# Fitting an antibody to a DUF2283 surface

How does a binder grip a surface that mixes greasy patches with charges of both signs? Covering nonpolar atoms usually pays, but a polar group stripped of water needs a new partner. That is the problem posed by our target, a bacterial DUF2283 domain-containing protein, and our binder is an antibody Fv.

Target sequence: MKFTYDPEADAAYFRLSKTRPQAAVEVREGVILHVTEHDKIVGIEILDAKSRLPIPALMKSPVADGAHSH

Starting design: VH: QVQLVQSGAEVKKPGSSVKVSCKASGYTSINPSIHWVRQAPGQGLEWMGEIKLEKGIADYNQRFKGRVTITADESTSTAYMELSSLRSEDTAVYYCARIYGVGFLVPDIWGQGTLVTVSS VL: DIVMTQTPLSLSVTPGQPASISCRSSQSVVWSSGDNLLHWYLQKPGQSPQLLIYEASNRDSGVPDRFSGSGSGTDFTLKISRVEAEDVGVYYCMQYVQKPPTFGQGTKLEIK

Folding the sequences together gives this model.
Amino acid sequence: MKFTYDPEADAAYFRLSKTRPQAAVEVREGVILHVTEHDKIVGIEILDAKSRLPIPALMKSPVADGAHSH
Amino acid sequence: QVQLVQSGAEVKKPGSSVKVSCKASGYTSINPSIHWVRQAPGQGLEWMGEIKLEKGIADYNQRFKGRVTITADESTSTAYMELSSLRSEDTAVYYCARIYGVGFLVPDIWGQGTLVTVSS
Amino acid sequence: DIVMTQTPLSLSVTPGQPASISCRSSQSVVWSSGDNLLHWYLQKPGQSPQLLIYEASNRDSGVPDRFSGSGSGTDFTLKISRVEAEDVGVYYCMQYVQKPPTFGQGTKLEIK
């Protein structure tokens, strides 16, 4: 599992699998599941992430890989 | 299913411009980008530039030095690549390709290609 | 620009035999995440490129398991365990660790 944060978009992404996502499903406002064809969840994206998540703590986590602007 | 459908082949004279379209259908990713890659006959692949559809922000390979303009119409999910001051060496197949986003920096869906022939 | 060098540039393979293609980058293609941003494509005759392997070793959906990718840093290999007639085309490696993304010069695979 890897964590990334995009400061330009204020979006956080939890990469749960190496499998490439095929679709995105917003299950609540700003909470997006990235899925494969058979609804396997491969990632979770959180919008407005700075106000919703402990970004500094997540960036220091062993699973974090830092901020990437695409 | 995401598909990228490009406009048809074109024959152009040196010094003119060409504008190739790339329409995305079945689009379900968030903040995707459309990339343009060309291939001269019998040659390899050369990246020209990209556009992020959400914000319309384009970025270019400096090799083309302002001859390329990449734009998008978000309402129609269409990206455009315009190449100006055409030369015979610009004869190539022009591809668009999609990068899904969320840190997956891999062109995974490609258009069918558009042949642009530059001759007098 | 990162230069991607493929060897060999041409292969002629008897059906059922293995094939191996090397890709070497002029700089590391390891992203800050530790992932190798190195991808493999097949361009069949008359077609657009199609993704085979992403991030060095992950097969894309629908790609037969006879295709495998390995390597890290600057040295990468694509292997086909048993070549079939449908595998004919030009194989490209590609990096996108930095702009501009760049491709290898291609390896043409033919059936002998």

All structures and outcomes here are computed, so treat them as plausible predictions that no measurement has checked. Binder residues carry the label VH or VL, and unlabelled residues belong to the target. Numbering is sequential along each chain. Each round is compared with the baseline, the best design so far.

## The edges of the site

Round 1. Were the binder to carry VH p.Leu105Thr and VL p.Ser61Thr, how would it fare against the starting design?

Result: Likely on par, so the baseline stays. VH Leu105 rests against His70 at the target's tail, and threonine gives up that contact. VL Thr61 grazes Gln22, as the serine does, and also Glu37. The tail contact seems to be worth little.

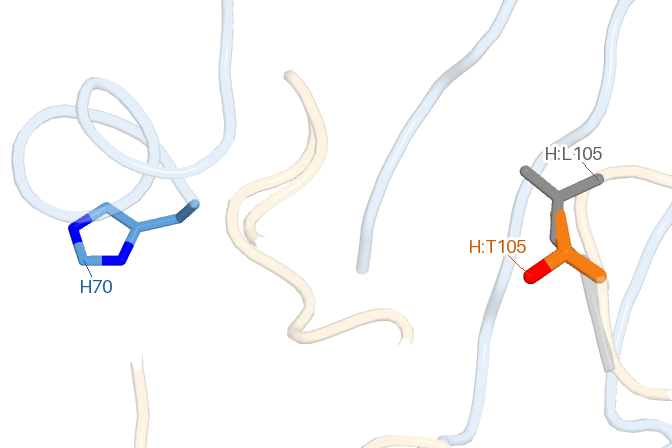
VH p.Leu105Thr beside His70, with the old side chain in gray, the new one in orange and the target in blue. Here and below, any dashes link polar atoms that lie close in one sampled model; the text follows the consensus of the predictions, so the two can differ.

Round 2. Does the VH p.Thr28Ile variant lose affinity for the target?

Result: No, predicted affinity is preserved, and the baseline stands. The threonine only brushes Ala23 and Ala24, and isoleucine finds no lasting contact. Extra hydrophobic surface presumably earns nothing without something to cover.

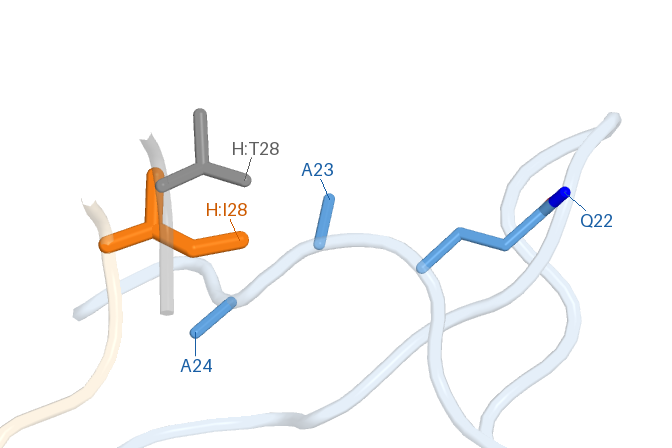
VH p.Thr28Ile near Gln22, Ala23 and Ala24.

## Around Pro21 and Lys2

Round 3. Would I regret ordering VH p.Tyr100Leu together with VL p.Trp31Asp?

Result: No, predicted binding improves, and both swaps enter the baseline. VH Leu100 still lies against Pro21 and His34, though it lacks the tyrosine's hydrogen bonds to His34 and the Ala23 backbone. VL Asp31 trades the tryptophan's hold on His68 for a salt bridge with Lys2.

The binder also shifts on the target, bringing VH Lys52, VH Lys55 and VH Ile57 against Glu8 and Ala9. With paired swaps and a new pose, we cannot credit either residue alone.

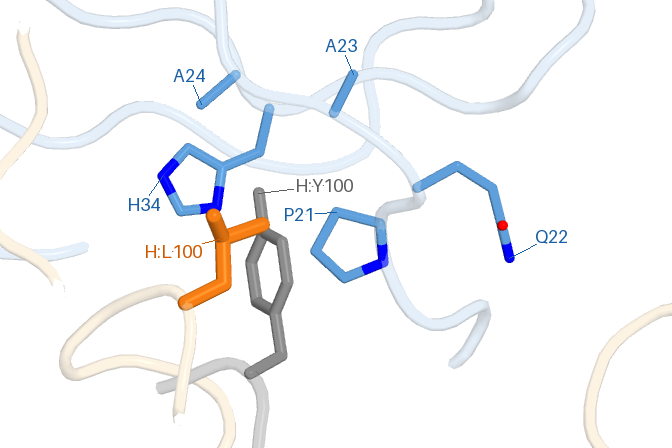
VH p.Tyr100Leu with Pro21, Ala23 and His34.

Round 4. How would a binder carrying VL p.Ser33Asp compare with the baseline?

Result: Likely about level, so serine stays. Either side chain sits against Lys2. You might expect an acid to help there, but this one forms no salt bridge, perhaps because VL Asp31 already pairs with the lysine.

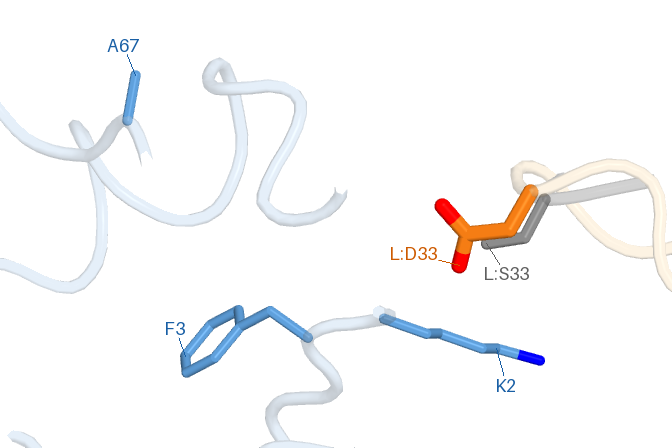
VL p.Ser33Asp near Lys2, Phe3 and Ala67.

## The Tyr13 strand and the basic loop

Round 5. Does VH p.Val102Ile cost the binder affinity?

Result: No, it brings a large predicted gain and is carried forward. Valine touches Asp6, Ala11 and Tyr13, and isoleucine keeps these while reaching Thr4 and Ala12. Both residues branch close to the backbone, but isoleucine is one carbon longer and probably fills the space over these strands more snugly. Elsewhere, VH Asn31 gains a hydrogen bond to Glu45, while some other contacts lapse.

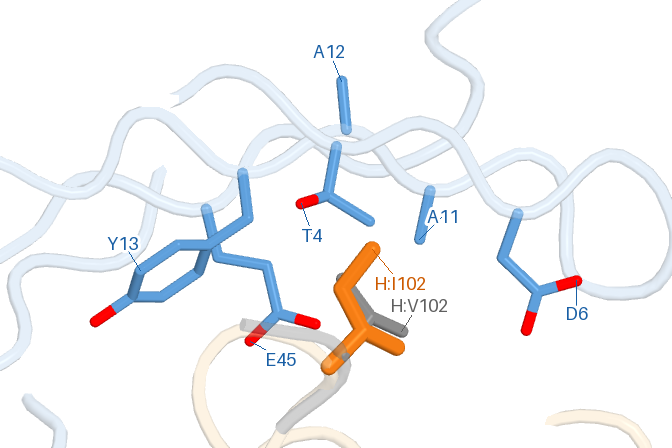
VH p.Val102Ile among Thr4, Asp6, Ala11, Ala12 and Tyr13.

Round 6. Is VH p.Gly103Ile a swap I'd regret ordering?

Result: Probably; predicted binding gets far worse, and glycine stays. Glycine scarcely meets Tyr13 and Arg15, whereas isoleucine presses on both and on Thr4. Meanwhile VH Ile102 loses Thr4, and VH Lys52 loses its salt bridge to Asp6. The added bulk may displace its neighbours, or the loop may need glycine's backbone freedom. More contact at one position can mean a poorer fit overall.

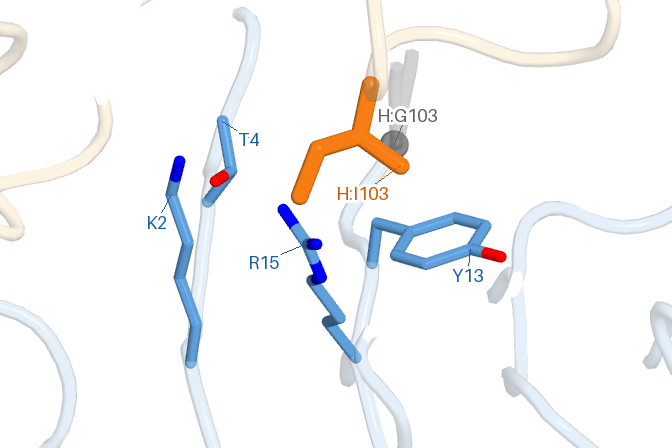
VH p.Gly103Ile with Thr4, Tyr13 and Arg15.

Round 7. Suppose the binder carries VL p.Tyr54Glu: how does it fare?

Result: Likely far worse than the baseline, which keeps its tyrosine. This framework residue lies against Arg20 and hydrogen-bonds to the backbone of Lys18 and Arg20. Glutamate replaces all that with a salt bridge to Arg20. An acid looks natural beside a basic loop, but charge apparently cannot replace the ring's packing and the grip on the backbone.

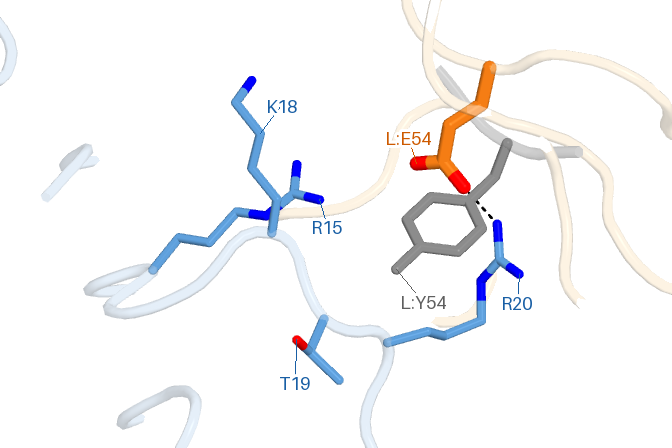
VL p.Tyr54Glu beside Lys18, Thr19 and Arg20.

## The VH loops and CDR-L1

Round 8. Does the VH p.Glu54Tyr variant give up affinity?

Result: No, it is predicted to gain affinity and becomes the baseline. Glutamate hardly reaches Leu47, while tyrosine packs against it and hydrogen-bonds to Asp48. A ring with a hydroxyl plausibly suits this pairing of a greasy residue and an acid better than another negative charge does. Nearby, VH Lys55 gains a hydrogen bond to the Ala9 backbone.

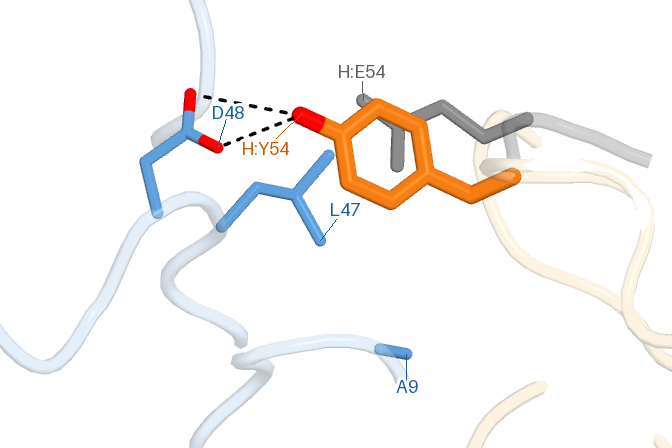
VH p.Glu54Tyr with Ala9, Leu47 and Asp48.

Round 9. Would I be sorry to have ordered VH p.Leu100Gln with VH p.Ile102Pro?

Result: Probably; modelled binding weakens, and neither is kept. VH Leu100 packs against Pro21 and Ala23, which the more polar glutamine only skims. Proline retains Tyr13 but loses the reach of VH Ile102 across Thr4, Asp6, Ala11 and Ala12. Both swaps thin the packing, so either could be responsible.

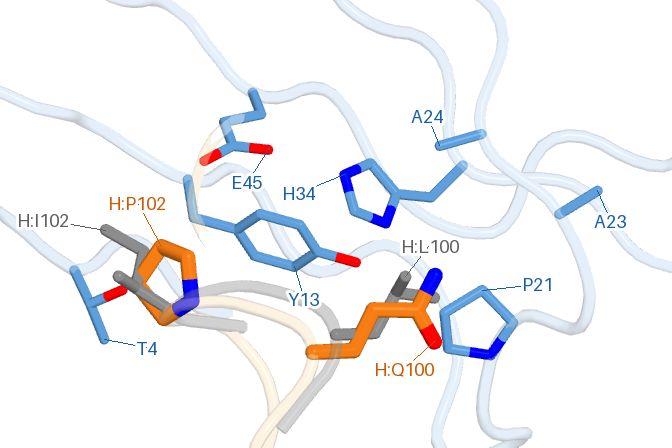
VH p.Ile102Pro and VH p.Leu100Gln with Thr4, Tyr13, Pro21 and Ala23.

Round 10. With VH p.Lys55Leu and VL p.Ser33Arg, where would the binder stand against the baseline?

Result: Likely far behind, so both are dropped. VH Leu55 still touches Ala9 but loses the lysine's hydrogen bond to its backbone, and neighbouring VH Tyr54 lets go of Leu47 and Asp48. VL Arg33 stays against Lys2 and exchanges the serine's bond to the Asp65 backbone for one to Thr4, but it brings positive charge close to Arg15. Repulsion and a loosened CDR-H2 may both contribute.

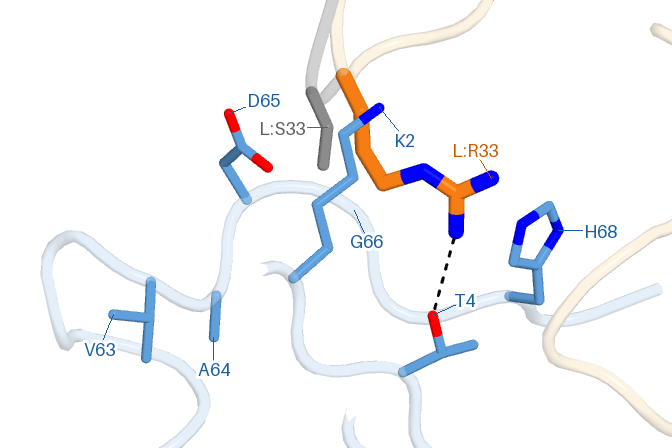
VL p.Ser33Arg near Lys2, Thr4 and Asp65.

Round 11. Is affinity lost when VH p.Ile30Gly comes with VH p.Phe104Tyr?

Result: No, computed affinity rises, and both join the baseline. VH Gly30 gives up the isoleucine's packing on Glu26 and Ile32. VH Phe104 already sits among Arg15, Thr19, Arg20 and Pro21, and tyrosine keeps that seat while adding Tyr13 and hydrogen bonds to the backbone of Ser17, Thr19 and Val42. A hydroxyl that satisfies backbone groups is an attractive explanation, although neither swap is tested alone.

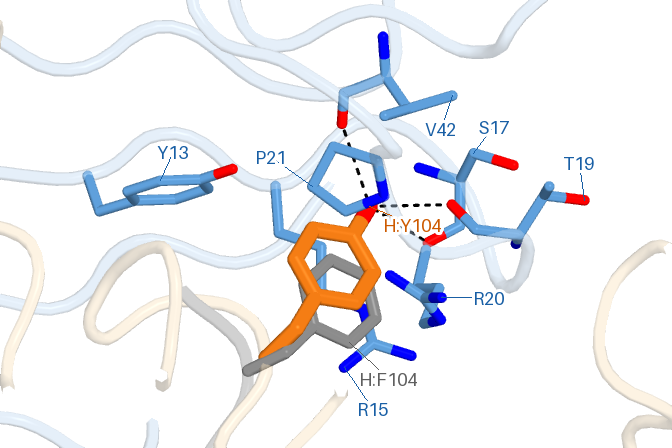
VH p.Phe104Tyr among Tyr13, Arg15, Ser17, Thr19, Arg20 and Val42.

## CDR-H3 and the surrounding loops

Round 12. As far as binding goes, would I regret ordering VH p.Glu50Gln plus VL p.Lys99Asn?

Result: Not really; predicted binding is about unchanged, and the baseline holds. Neither original residue has a stable contact with the target. Both amides lightly touch His70, and VL Asn99 also brushes Ser69. Removing this pair of charges seems to matter little.

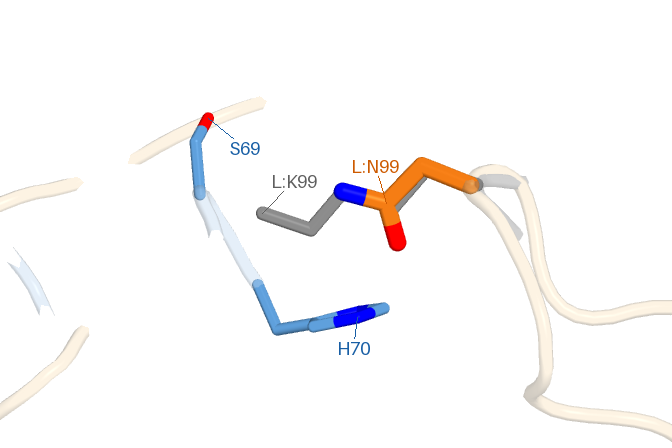
VL p.Lys99Asn beside Ser69 and His70.

Round 13. Were the binder to carry VH p.Tyr104Asp and VL p.Ser33Asp, how would it do?

Result: Likely far worse, so neither is carried forward. VH Asp104 touches Arg20 but loses the rest of the tyrosine's packing and all its bonds to the target backbone. VL Asp33 stays against Lys2, this time with a salt bridge. Since that swap alone is neutral on an earlier baseline, the missing tyrosine is the likelier cause. As in round 7, an acid seems a poor substitute for a ring against this loop.

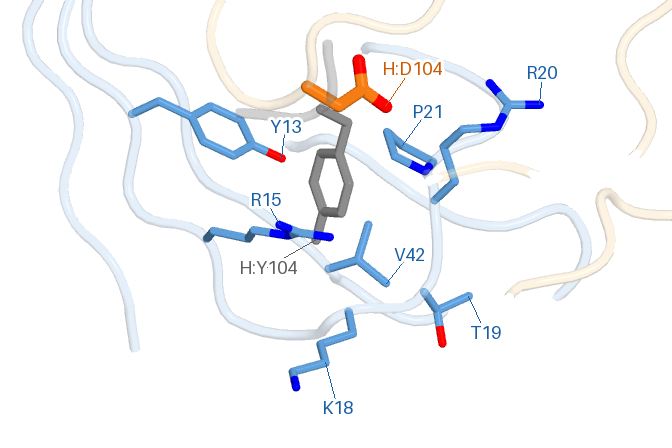
VH p.Tyr104Asp with Tyr13, Arg15, Thr19, Arg20 and Pro21.

Round 14. Does a variant with VH p.Lys52Gln and VH p.Leu100Ser lose affinity?

Result: Yes, a loss is predicted, and the baseline is retained. Neutral glutamine cannot keep the salt bridge from VH Lys52 to Asp6. Serine only grazes Pro21 and His34, where VH Leu100 covers both along with Ala23 and Ala24. A charge pair and a nonpolar contact patch go together, and we cannot separate their costs.

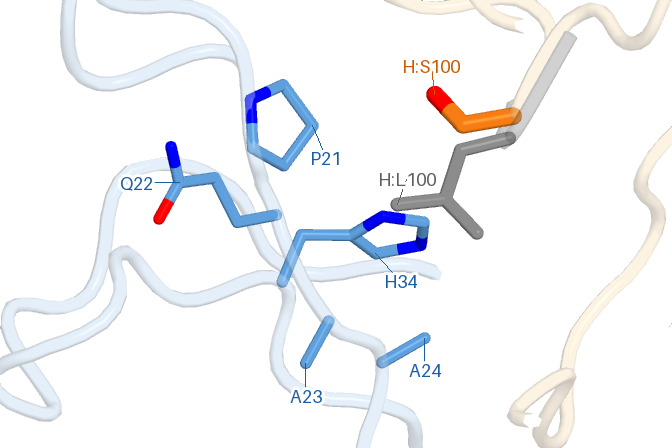
VH p.Leu100Ser with Pro21, Ala23, Ala24 and His34.

Round 15. Is VH p.Tyr27Phe an order I'd come to regret?

Result: Not really; binding is expected to stay about the same, and tyrosine remains. Neither ring makes a persistent contact with the target, so the hydroxyl appears to have no job at the interface.

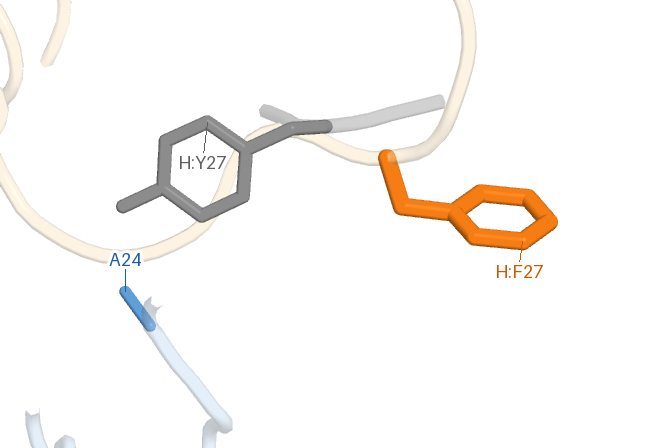
VH p.Tyr27Phe shown with Ala24.

## The whole interface

The best design in the series is the baseline from round 11, predicted to bind far better than the start. It carries VH p.Ile30Gly, VH p.Glu54Tyr, VH p.Tyr100Leu, VH p.Val102Ile, VH p.Phe104Tyr and VL p.Trp31Asp.

Final design: VH: QVQLVQSGAEVKKPGSSVKVSCKASGYTSGNPSIHWVRQAPGQGLEWMGEIKLYKGIADYNQRFKGRVTITADESTSTAYMELSSLRSEDTAVYYCARILGIGYLVPDIWGQGTLVTVSS VL: DIVMTQTPLSLSVTPGQPASISCRSSQSVVDSSGDNLLHWYLQKPGQSPQLLIYEASNRDSGVPDRFSGSGSGTDFTLKISRVEAEDVGVYYCMQYVQKPPTFGQGTKLEIK

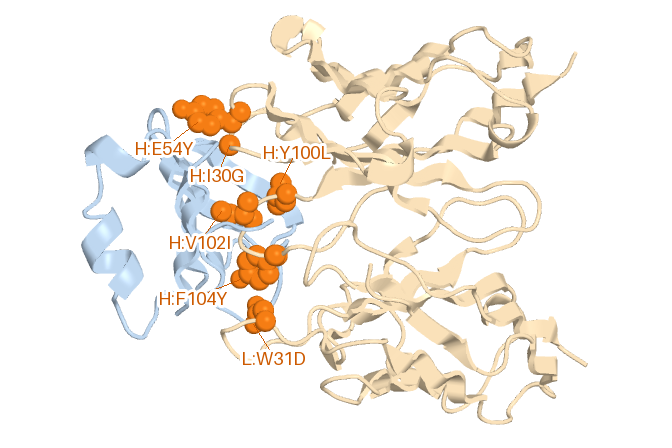
The final complex, with the target in pale blue, the binder in pale orange and side chains that differ from the start as orange spheres.

So what does this target want? The predictions favor a closely fitted CDR-H3: leucine at VH 100 over Pro21 and His34, isoleucine at VH 102 against Thr4 and Tyr13, glycine at VH 103, and tyrosine at VH 104 to combine packing with backbone hydrogen bonds. They also favor tyrosine at VL 54 against the Arg20 loop, and at VH 54 beside Leu47 and Asp48. The evidence is cleanest for VH 54, VH 102, VH 103 and VL 54, each changed alone.

Around that core, the favored design pairs its charges. VL Asp31 and VL Asp35 meet Lys2, VL Glu55 meets Arg15, VH Asp108 and VL Asp60 meet Arg20, and VH Lys52 meets Asp6.

The predictions argue against bulk at VH 103 and against trading the tyrosines on the basic loop for acids. More tentatively, because these swaps come in pairs, they disfavor glutamine or serine at VH 100, proline at VH 102, arginine at VL 33, and giving up the lysines at VH 52 and VH 55.